Mutations in a minibinder against an Apioideae cystatin domain-containing protein

The target is a cystatin domain-containing protein from Apioideae.

Target sequence: MAQKYYILILLLSLSSIPGHFSDSAVGRKGLAGGWQAIKNANDPIIQEIGKFAVAAFNLVHNKNLVFQGVIKGETQIVAGTNFRLTISVKDMDVSMNVSINYQATVFDQPWTHTRNLTSFKPM

Starting minibinder, the first template: PIKAYRFINSLDVPEDMKEHFKFLLRVHTGAPPGSEDADLDPEQEERDLQLAKSIALQILSNQ

This is the structural model for those sequences.
């Protein structure tokens, strides 16, 4: 089926039928591609994306950060999903006893096997 | 979120894309993994369905 008809069907399903929406403003925010808070950051896939970000950073910068966990994050839907995560790590080059927070952005698109670290900054 | 999962599974898109939509639905509703068969009240089922439709529209409109 042509993607044009998928989009039309979805729009008709969201906008045309009274009583199907409790809040169309929420749908409009999602269509604009804004950042939406993740309610369950402990989800195993969110944690795996965080682990990927730390591993990718370590590889490129010859660092030894140890992933402690994803604390929180947001998603932004593009032609895949951008994840902006607050990640707790320990920097083994500094101290085994101190946790440091970084903000990472990861682009993920599983149907093309694409995952890229696009930003990794201390908070 | 039986209705939302049925909607996602009915789409003519790759299986990895369907799994990504289900994952986004899960993390934004706060549901744990493996709760696909949870029996939700009708209002929550409708909210989850609308969120699933919004997720699908956003991804597919950007393809």
């Amino acid at each position: 089926m042509a993607q044009k008809y998928y989009i039309l069907i979805l729009l008709l399903s969201l906008s045309s039928i009274p009583g199907h929406f409790s809040d169309s403003a929420v749908g409009r925010k999602g269509l604009a591609g804004g950042w939406q808070a993740i309610k369950n950051a402990n989800d195993p896939i969110i944690q795996e994306i965080g682990k990927f970000a730390v591993a990718a950073f370590n590889l490129v910068h010859n660092k030894n950060l140890v992933f402690q966990g994803v604390i929180k994050g947001e998603t932004q839907i593009v032609a895949g999903t951008n994840f902006r995560l607050t990640i707790s790590v320990k920097d083994m080059d500094v101290s085994m006893n101190v946790s440091i927070n970084y903000q990472a952005t990861v682009f993920d698109q599983p149907w093309t096997h694409t995952r890229n670290l696009t930003s990794f900054k201390p908070m | 979120p039986i209705k939302a999962y049925r909607f996602i599974n009915s789409l003519d898109v790759p299986e990895d894309m369907k799994e990504h939509f289900k994952f986004l639905l899960r993390v934004h509703t706060g549901a744990p993994p493996g709760s696909e068969d949870a029996d939700l009240d009708p209002e929550q089922e409708e909210r989850d369905l609308q969120l699933a439709k919004s997720i699908a529209l956003q991804i597919l409109s950007n393809q």

Every structure and outcome here reflects a computed view of the interface, not a laboratory measurement.

With aspartate in place of Pro33, the mutant is neither a better nor a poorer predicted binder. The binder's loop loses its contact with target Pro44 and the hydrogen bond from its Ala31 backbone to target Asn40. These contacts appear dispensable, but only improvements are carried forward, so the template stands.

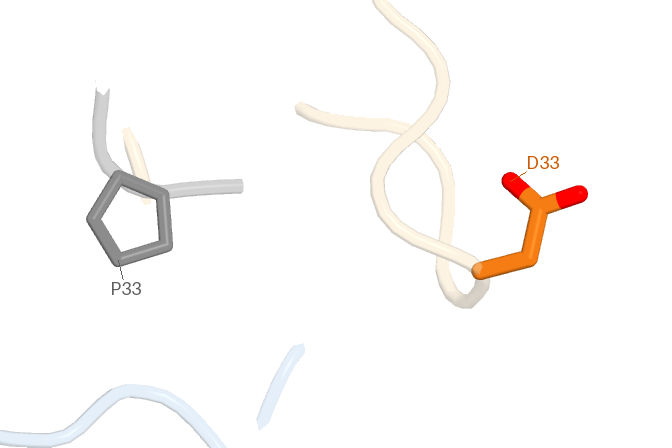
Aspartate (orange) in place of Pro33 (gray), with the old binder overlaid on the new pose and no target residue (blue in other close-ups) near enough to draw. These views use one predicted model apiece and draw its polar contacts as dashes; the text goes by what most predictions agree on, which may be fewer bonds.

Threonine in place of Arg26, with phenylalanine in place of Leu60, gives a far poorer predicted binder. Arg26, in helix 2, forms a salt bridge with target Asp43, whereas Leu60, in helix 3, has no lasting partner. The mutant cannot be placed reliably on the target, perhaps because short, neutral threonine cannot supply the bridge.

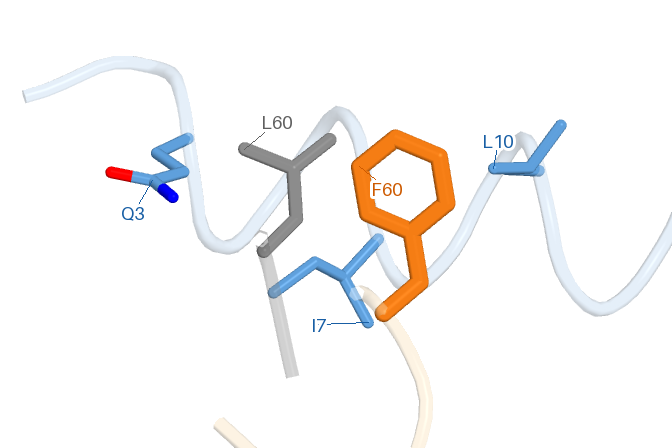
Phenylalanine in place of Leu60, with target Gln3, Ile7 and Leu10.

The mutant with methionine in place of Ala56 and proline in place of Gln63 is a much poorer predicted binder. In the template, Ala56 makes no regular contact, while the terminal Gln63 hydrogen-bonds to the backbone of target Ala79. Proline lacks that polar side chain, but the mutant's position is too uncertain to show which mutation is responsible.

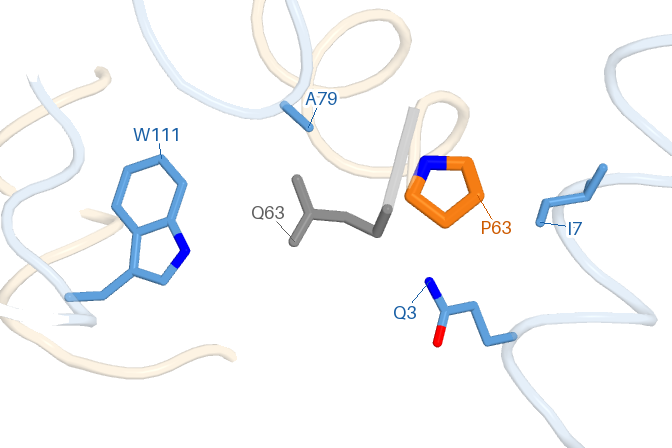
Proline in place of Gln63, with target Gln3, Ile7, Ala79 and Trp111.

Tyrosine in place of Met17 and phenylalanine in place of Leu60 leave predicted binding about the same. Tyrosine rests against target Trp111 as methionine does, and position 60 stays unengaged, while the binder's Phe23 leaves target Asp43 and its Gln63 loses the bond to target Ala79. Tolerance of Phe60 here points to Thr26 as the earlier liability.

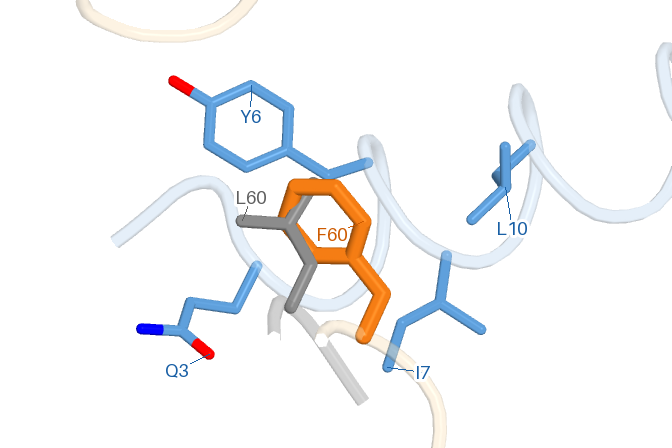
Phenylalanine in place of Leu60, with target Gln3, Tyr6, Ile7 and Leu10.

Alanine in place of Leu11, together with valine in place of Gln50, makes a far poorer predicted binder, with no dependable fit to the target. The old contacts do not explain this: loop residue Leu11 has no consistent partner, and Gln50, in helix 3, only grazes target His20.

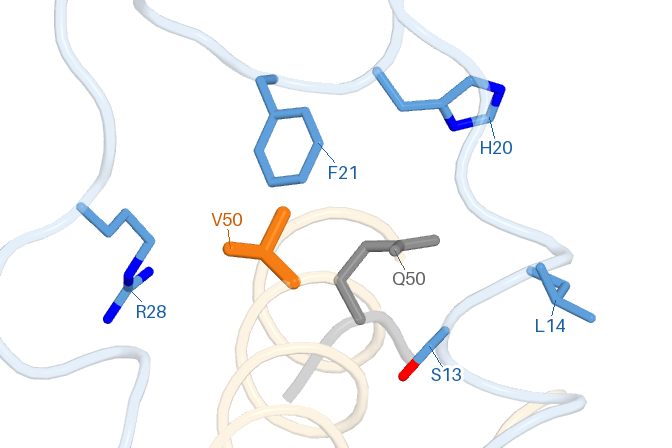
Valine in place of Gln50, with target Ser13, Leu14, His20, Phe21 and Arg28.

With isoleucine in place of Val27, the mutant is a better predicted binder and becomes the template. Either residue, set in helix 2, lies against target Ile38, Asp43 and Ile46 and makes backbone hydrogen bonds with the backbone of target Lys39 and Asn40. Since the partners are unchanged, the extra carbon probably fills this largely hydrophobic site more snugly.

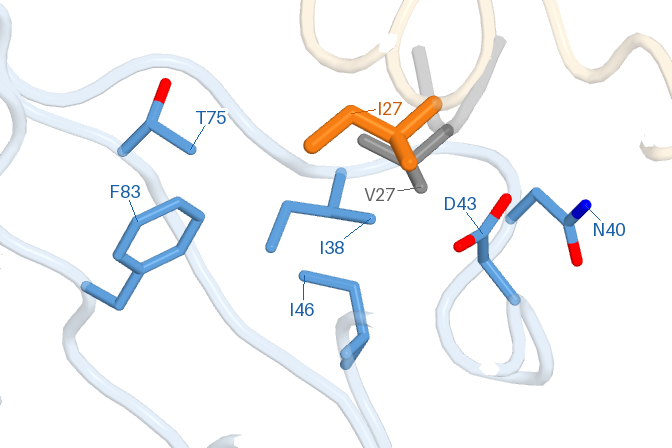
Isoleucine in place of Val27, with target Ile38, Asn40, Asp43 and Ile46.

Tryptophan in place of Met17 and threonine in place of Gly30 yield a much poorer predicted binder. Position 17 still meets target Trp111, and loop position 30 still skims target Lys39 and Asn40. However, binder Asp16, His20 and Pro33 part from target Pro110, Phe83 and Pro44, respectively. Either the bulky indole or the loss of a flexible glycine could be shifting helix 2.

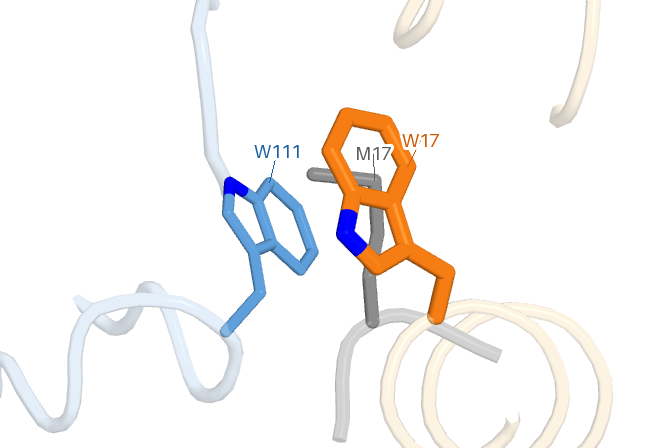
Tryptophan in place of Met17, with target Trp111.

Carrying glutamate in place of Asp12 and phenylalanine in place of Leu24, the mutant is a far poorer predicted binder. Asp12 lies in a loop without regular target contact, but Leu24 touches target Phe83. An aromatic ring may crowd that spot, although no trustworthy model of the complex emerges to confirm it.

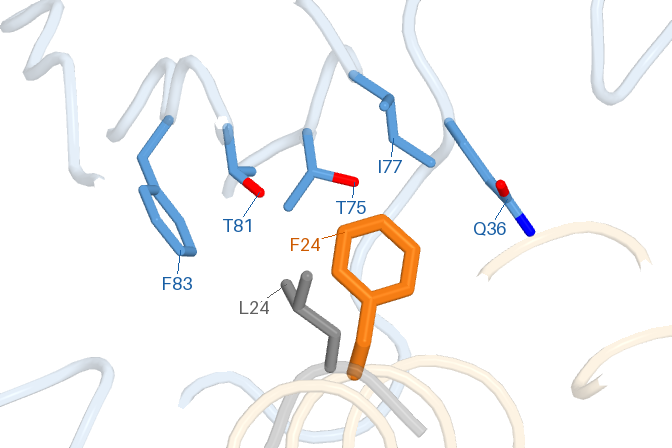
Phenylalanine in place of Leu24, with target Thr75, Ile77, Thr81 and Phe83.

Valine in place of Leu51 makes a much poorer predicted binder. A glancing contact with target Gln36 disappears, while binder Leu57 reaches target Leu11 and the binder's Gln63 backbone bonds to target Gln3. These changes hardly explain so large a drop; valine's low helix propensity may unsettle helix 3.

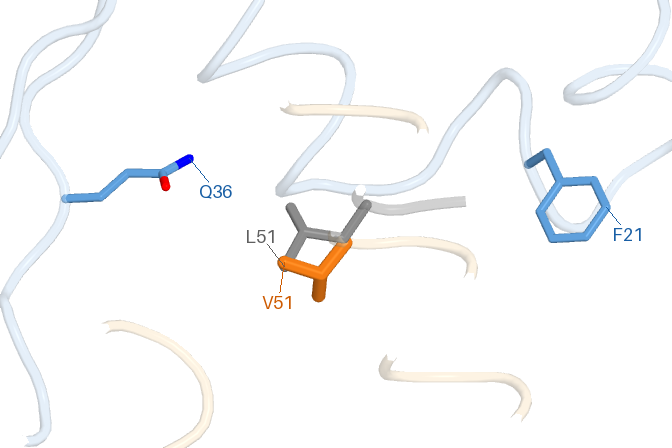
Valine in place of Leu51, with target Phe21 and Gln36.

With threonine in place of Ile27 and leucine in place of Ile55, the result is a far poorer predicted binder whose placement is unresolved. Ile27 normally meets target Ile38 and Ile46, and Ile55 meets target Ile77. A hydroxyl would suit the first site badly and leucine alters the shape at the second, but the effects cannot be separated.

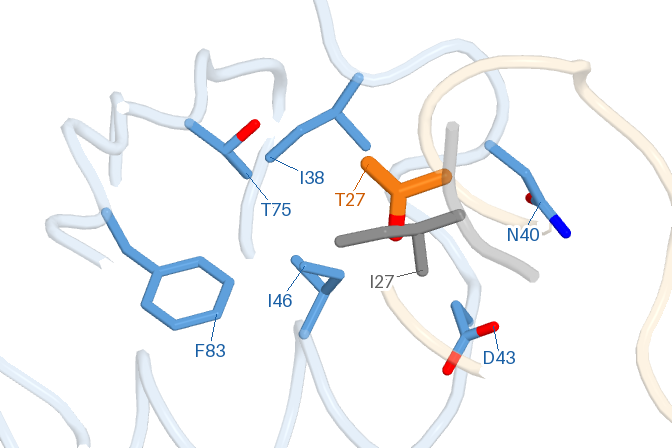
Threonine in place of Ile27, with target Ile38, Asn40, Asp43 and Ile46.

Valine in place of Leu57 and phenylalanine in place of Ile59 produce a much poorer predicted binder. Position 57, previously unengaged, finds target Leu10 and Leu14, and position 59 adds target Ala79 and Gly80 to its partners Ile77 and Trp111. Yet binder Asp16, Phe23 and Ile55 lose target Pro110, Asp43 and Ile77, respectively. Local gains seem to come at the expense of the wider fit.

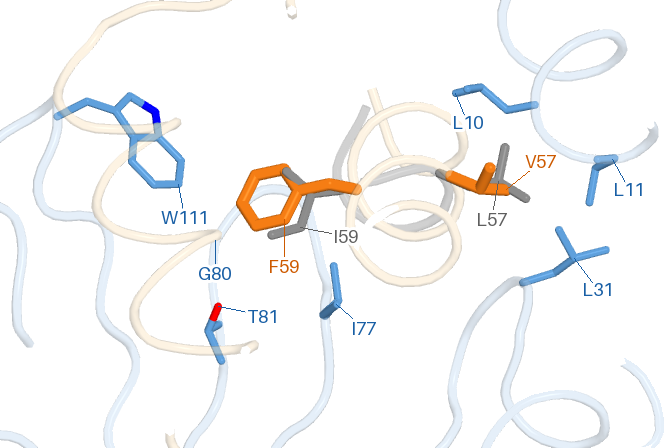
Phenylalanine in place of Ile59 and valine in place of Leu57, with target Leu10, Ile77, Gly80 and Trp111.

The mutant with alanine in place of Pro14 and lysine in place of Arg26 is a far poorer predicted binder. Lysine keeps the salt bridge to target Asp43, but position 14 no longer brushes target Trp111, and binder Asp16, Pro33 and Gln63 also lose contacts. Keeping the charge is not enough in this pair; arginine's shape or proline's stiffening of the loop may matter.

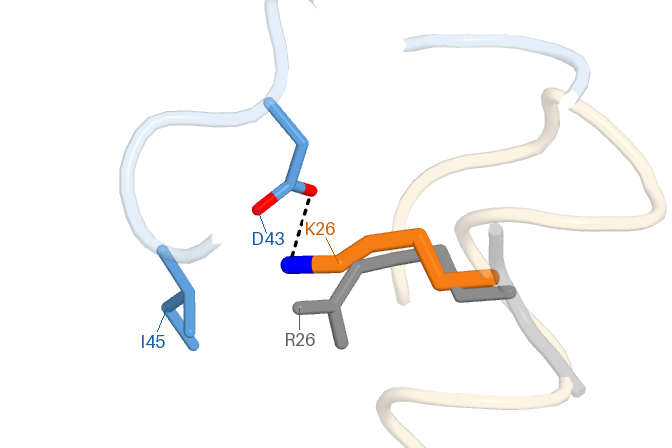
Lysine in place of Arg26, with target Asp43 and Ile45.

Tyrosine in place of Phe23, with phenylalanine in place of Leu60, gives a poorer predicted binder. The ring at position 23, in helix 2, keeps target Ile45 and Phe83 but exchanges contact with target Asp43 and Ile46 for a hydrogen bond to target Asp108. This may be an unfavorable trade, and Phe60's new contact with target Ile7 does not rescue the mutant.

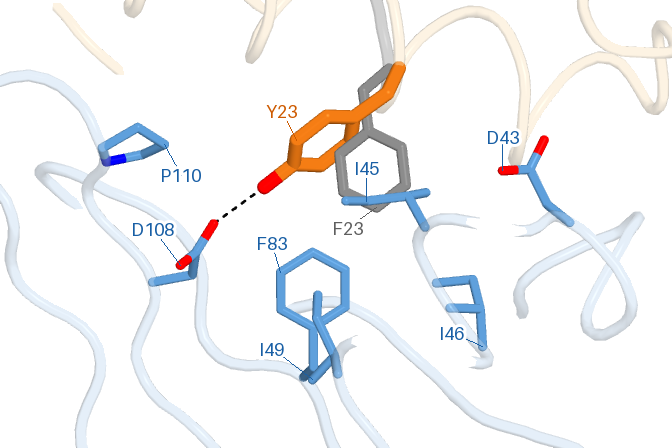
Tyrosine in place of Phe23, with target Asp43, Ile45, Ile46, Phe83 and Asp108.

With alanine in place of Ile27, the mutant is a poorer predicted binder. The backbone hydrogen bonds survive, but a methyl group no longer reaches target Ile38, Asp43 or Ile46. New contacts from binder Phe7, Leu11 and Val13 do not compensate, supporting the view that this site rewards hydrophobic filling.

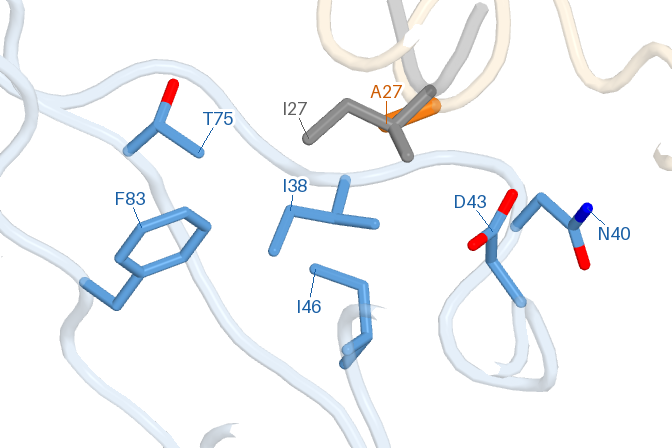
Alanine in place of Ile27, with target Ile38, Asn40, Asp43 and Ile46.

Isoleucine in place of Thr29 and glutamate in place of Gln44 make a better predicted binder, and both enter the template. Position 29, in helix 2, only grazes target Lys39 before and after, and position 44, in helix 3, remains without a regular partner. Binder Leu57 gains target Leu11, but the contacts offer little explanation and single out neither mutation.

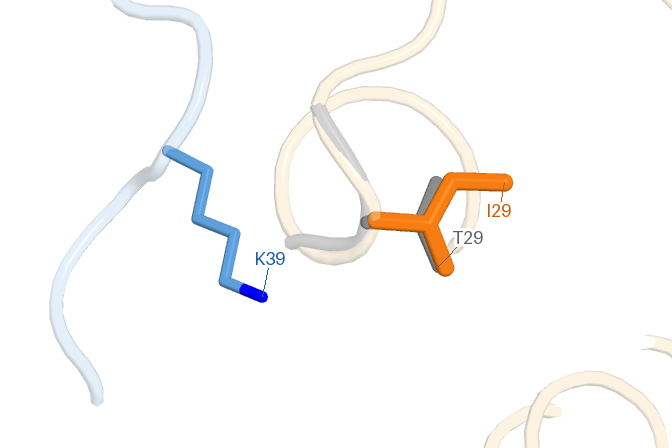
Isoleucine in place of Thr29, with target Lys39.

The mutant with glutamate in place of Asp39 and isoleucine in place of Ala56 is a better predicted binder and becomes the template. Loop position 39 stays unengaged, whereas Ile56 reaches target Leu12, which alanine does not. Binder Phe7, Leu11 and Val13 now meet target Leu12, Leu8 and Tyr5, respectively, as contacts with target Tyr6, Leu10 and Leu11 lapse. The target's hydrophobic N-terminal stretch may sit better this way, though neither mutation is tested alone.

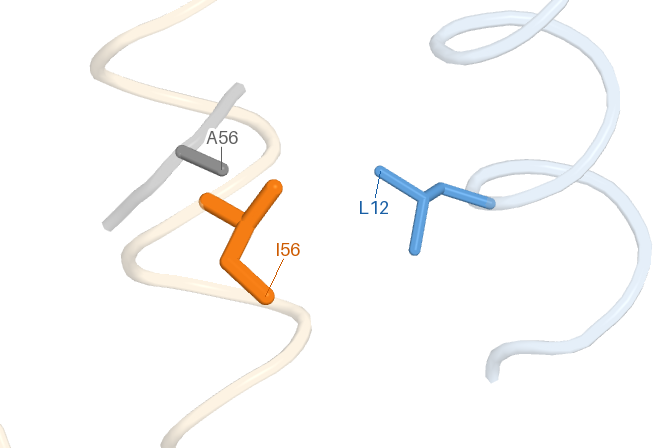
Isoleucine in place of Ala56, with target Leu12.

Tyrosine in place of Phe23, now on its own, yields a poorer predicted binder. The hydroxyl again bonds to target Asp108, while the ring leaves target Asp43, Ile46 and Ile49, and binder His20 and Leu24 both lose target Phe83. Satisfying the hydroxyl apparently draws the ring from its hydrophobic seat, costing more than the bond returns.

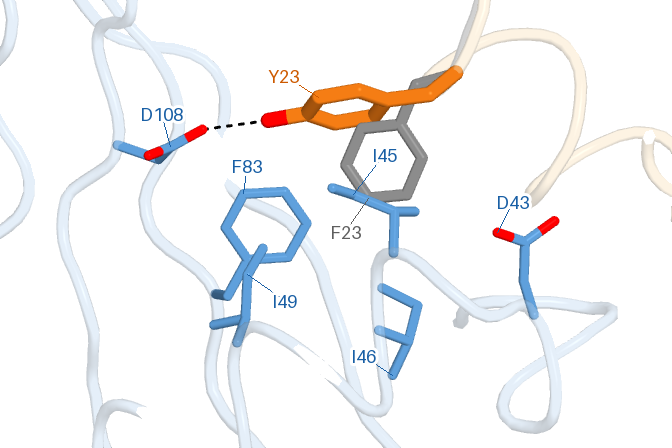
Tyrosine in place of Phe23, with target Ile46, Ile49, Phe83 and Asp108.

With leucine in place of Arg26, the mutant is a much poorer predicted binder. The salt bridge to target Asp43 dwindles to a faint touch, and binder Phe23, Pro33 and Leu51 lose target Ile49, Pro44 and Leu31, respectively. This single mutation suggests that arginine's pairing with the carboxylate helps hold the wider interface in register.

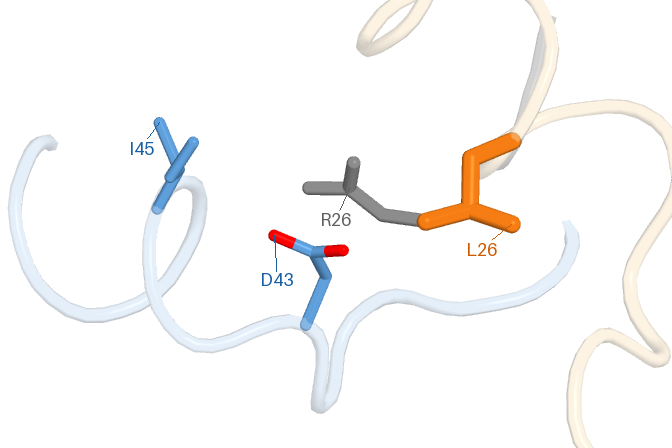
Leucine in place of Arg26, with target Asp43 and Ile45.

Isoleucine in place of both His20 and Gln63 gives a far poorer predicted binder. In the template, His20 hydrogen-bonds to target Thr81 amid target Phe83, Pro110 and Trp111, while Gln63 bonds to target Trp111 and the backbone of target Ala79. Isoleucine side chains can make none of these bonds, a plausible cause, though the mutant has no reliably modelled position.

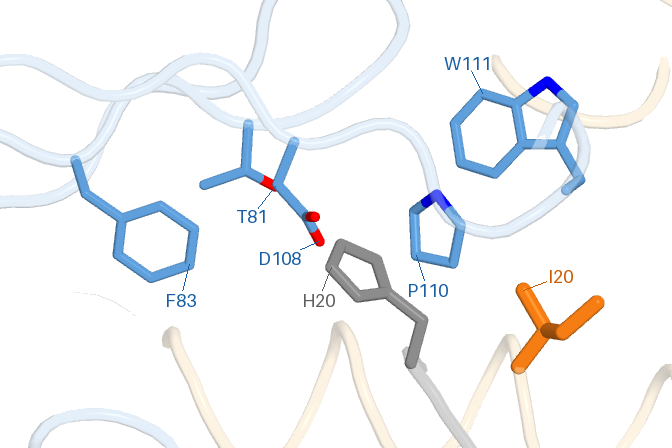
Isoleucine in place of His20, with target Thr81, Phe83, Pro110 and Trp111.

The best design overall carries Ile27, Ile29, Glu39, Glu44 and Ile56, and is a far better predicted binder than the starting minibinder, with a confidently modelled interface.

Final sequence: PIKAYRFINSLDVPEDMKEHFKFLLRIHIGAPPGSEDAELDPEEEERDLQLAKSIILQILSNQ

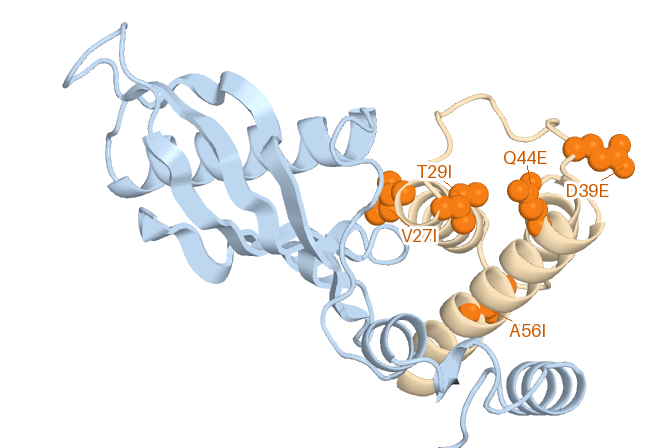
The whole final complex, with the target pale blue, the binder pale orange and side chains that differ from the start as orange spheres.

The predictions favor a binder whose helix 2 combines close hydrophobic fit with well-placed polar groups. Position 27 does best with isoleucine against target Ile38 and Ile46, position 23 prefers phenylalanine to tyrosine among target Ile45, Ile46, Ile49 and Phe83, and position 26 favors arginine opposite target Asp43. Binder His20 and His28 supply hydrogen bonds to target Thr81 and Thr75, although neither is tested alone.

Along helix 3, the favored design sets aliphatic side chains against hydrophobic patches: Ile55 and Ile59 on target Ile77, and Ile56 on target Leu12. Beyond them, a polar Gln63 bonds to target Ala79 and Trp111. The binder's Ile29, Glu39 and Glu44 accompany improvements without a clear interface role.

The predictions disfavor shrinking binder position 27, adding a hydroxyl at 23, removing the charge at 26 and putting valine at 51. Less certainly, since the evidence comes from paired mutations, they also disfavor tryptophan at 17 and phenylalanine at 24 or 59. On this target, a new contact seems to add little predicted binding when it disturbs the seating of helix 2.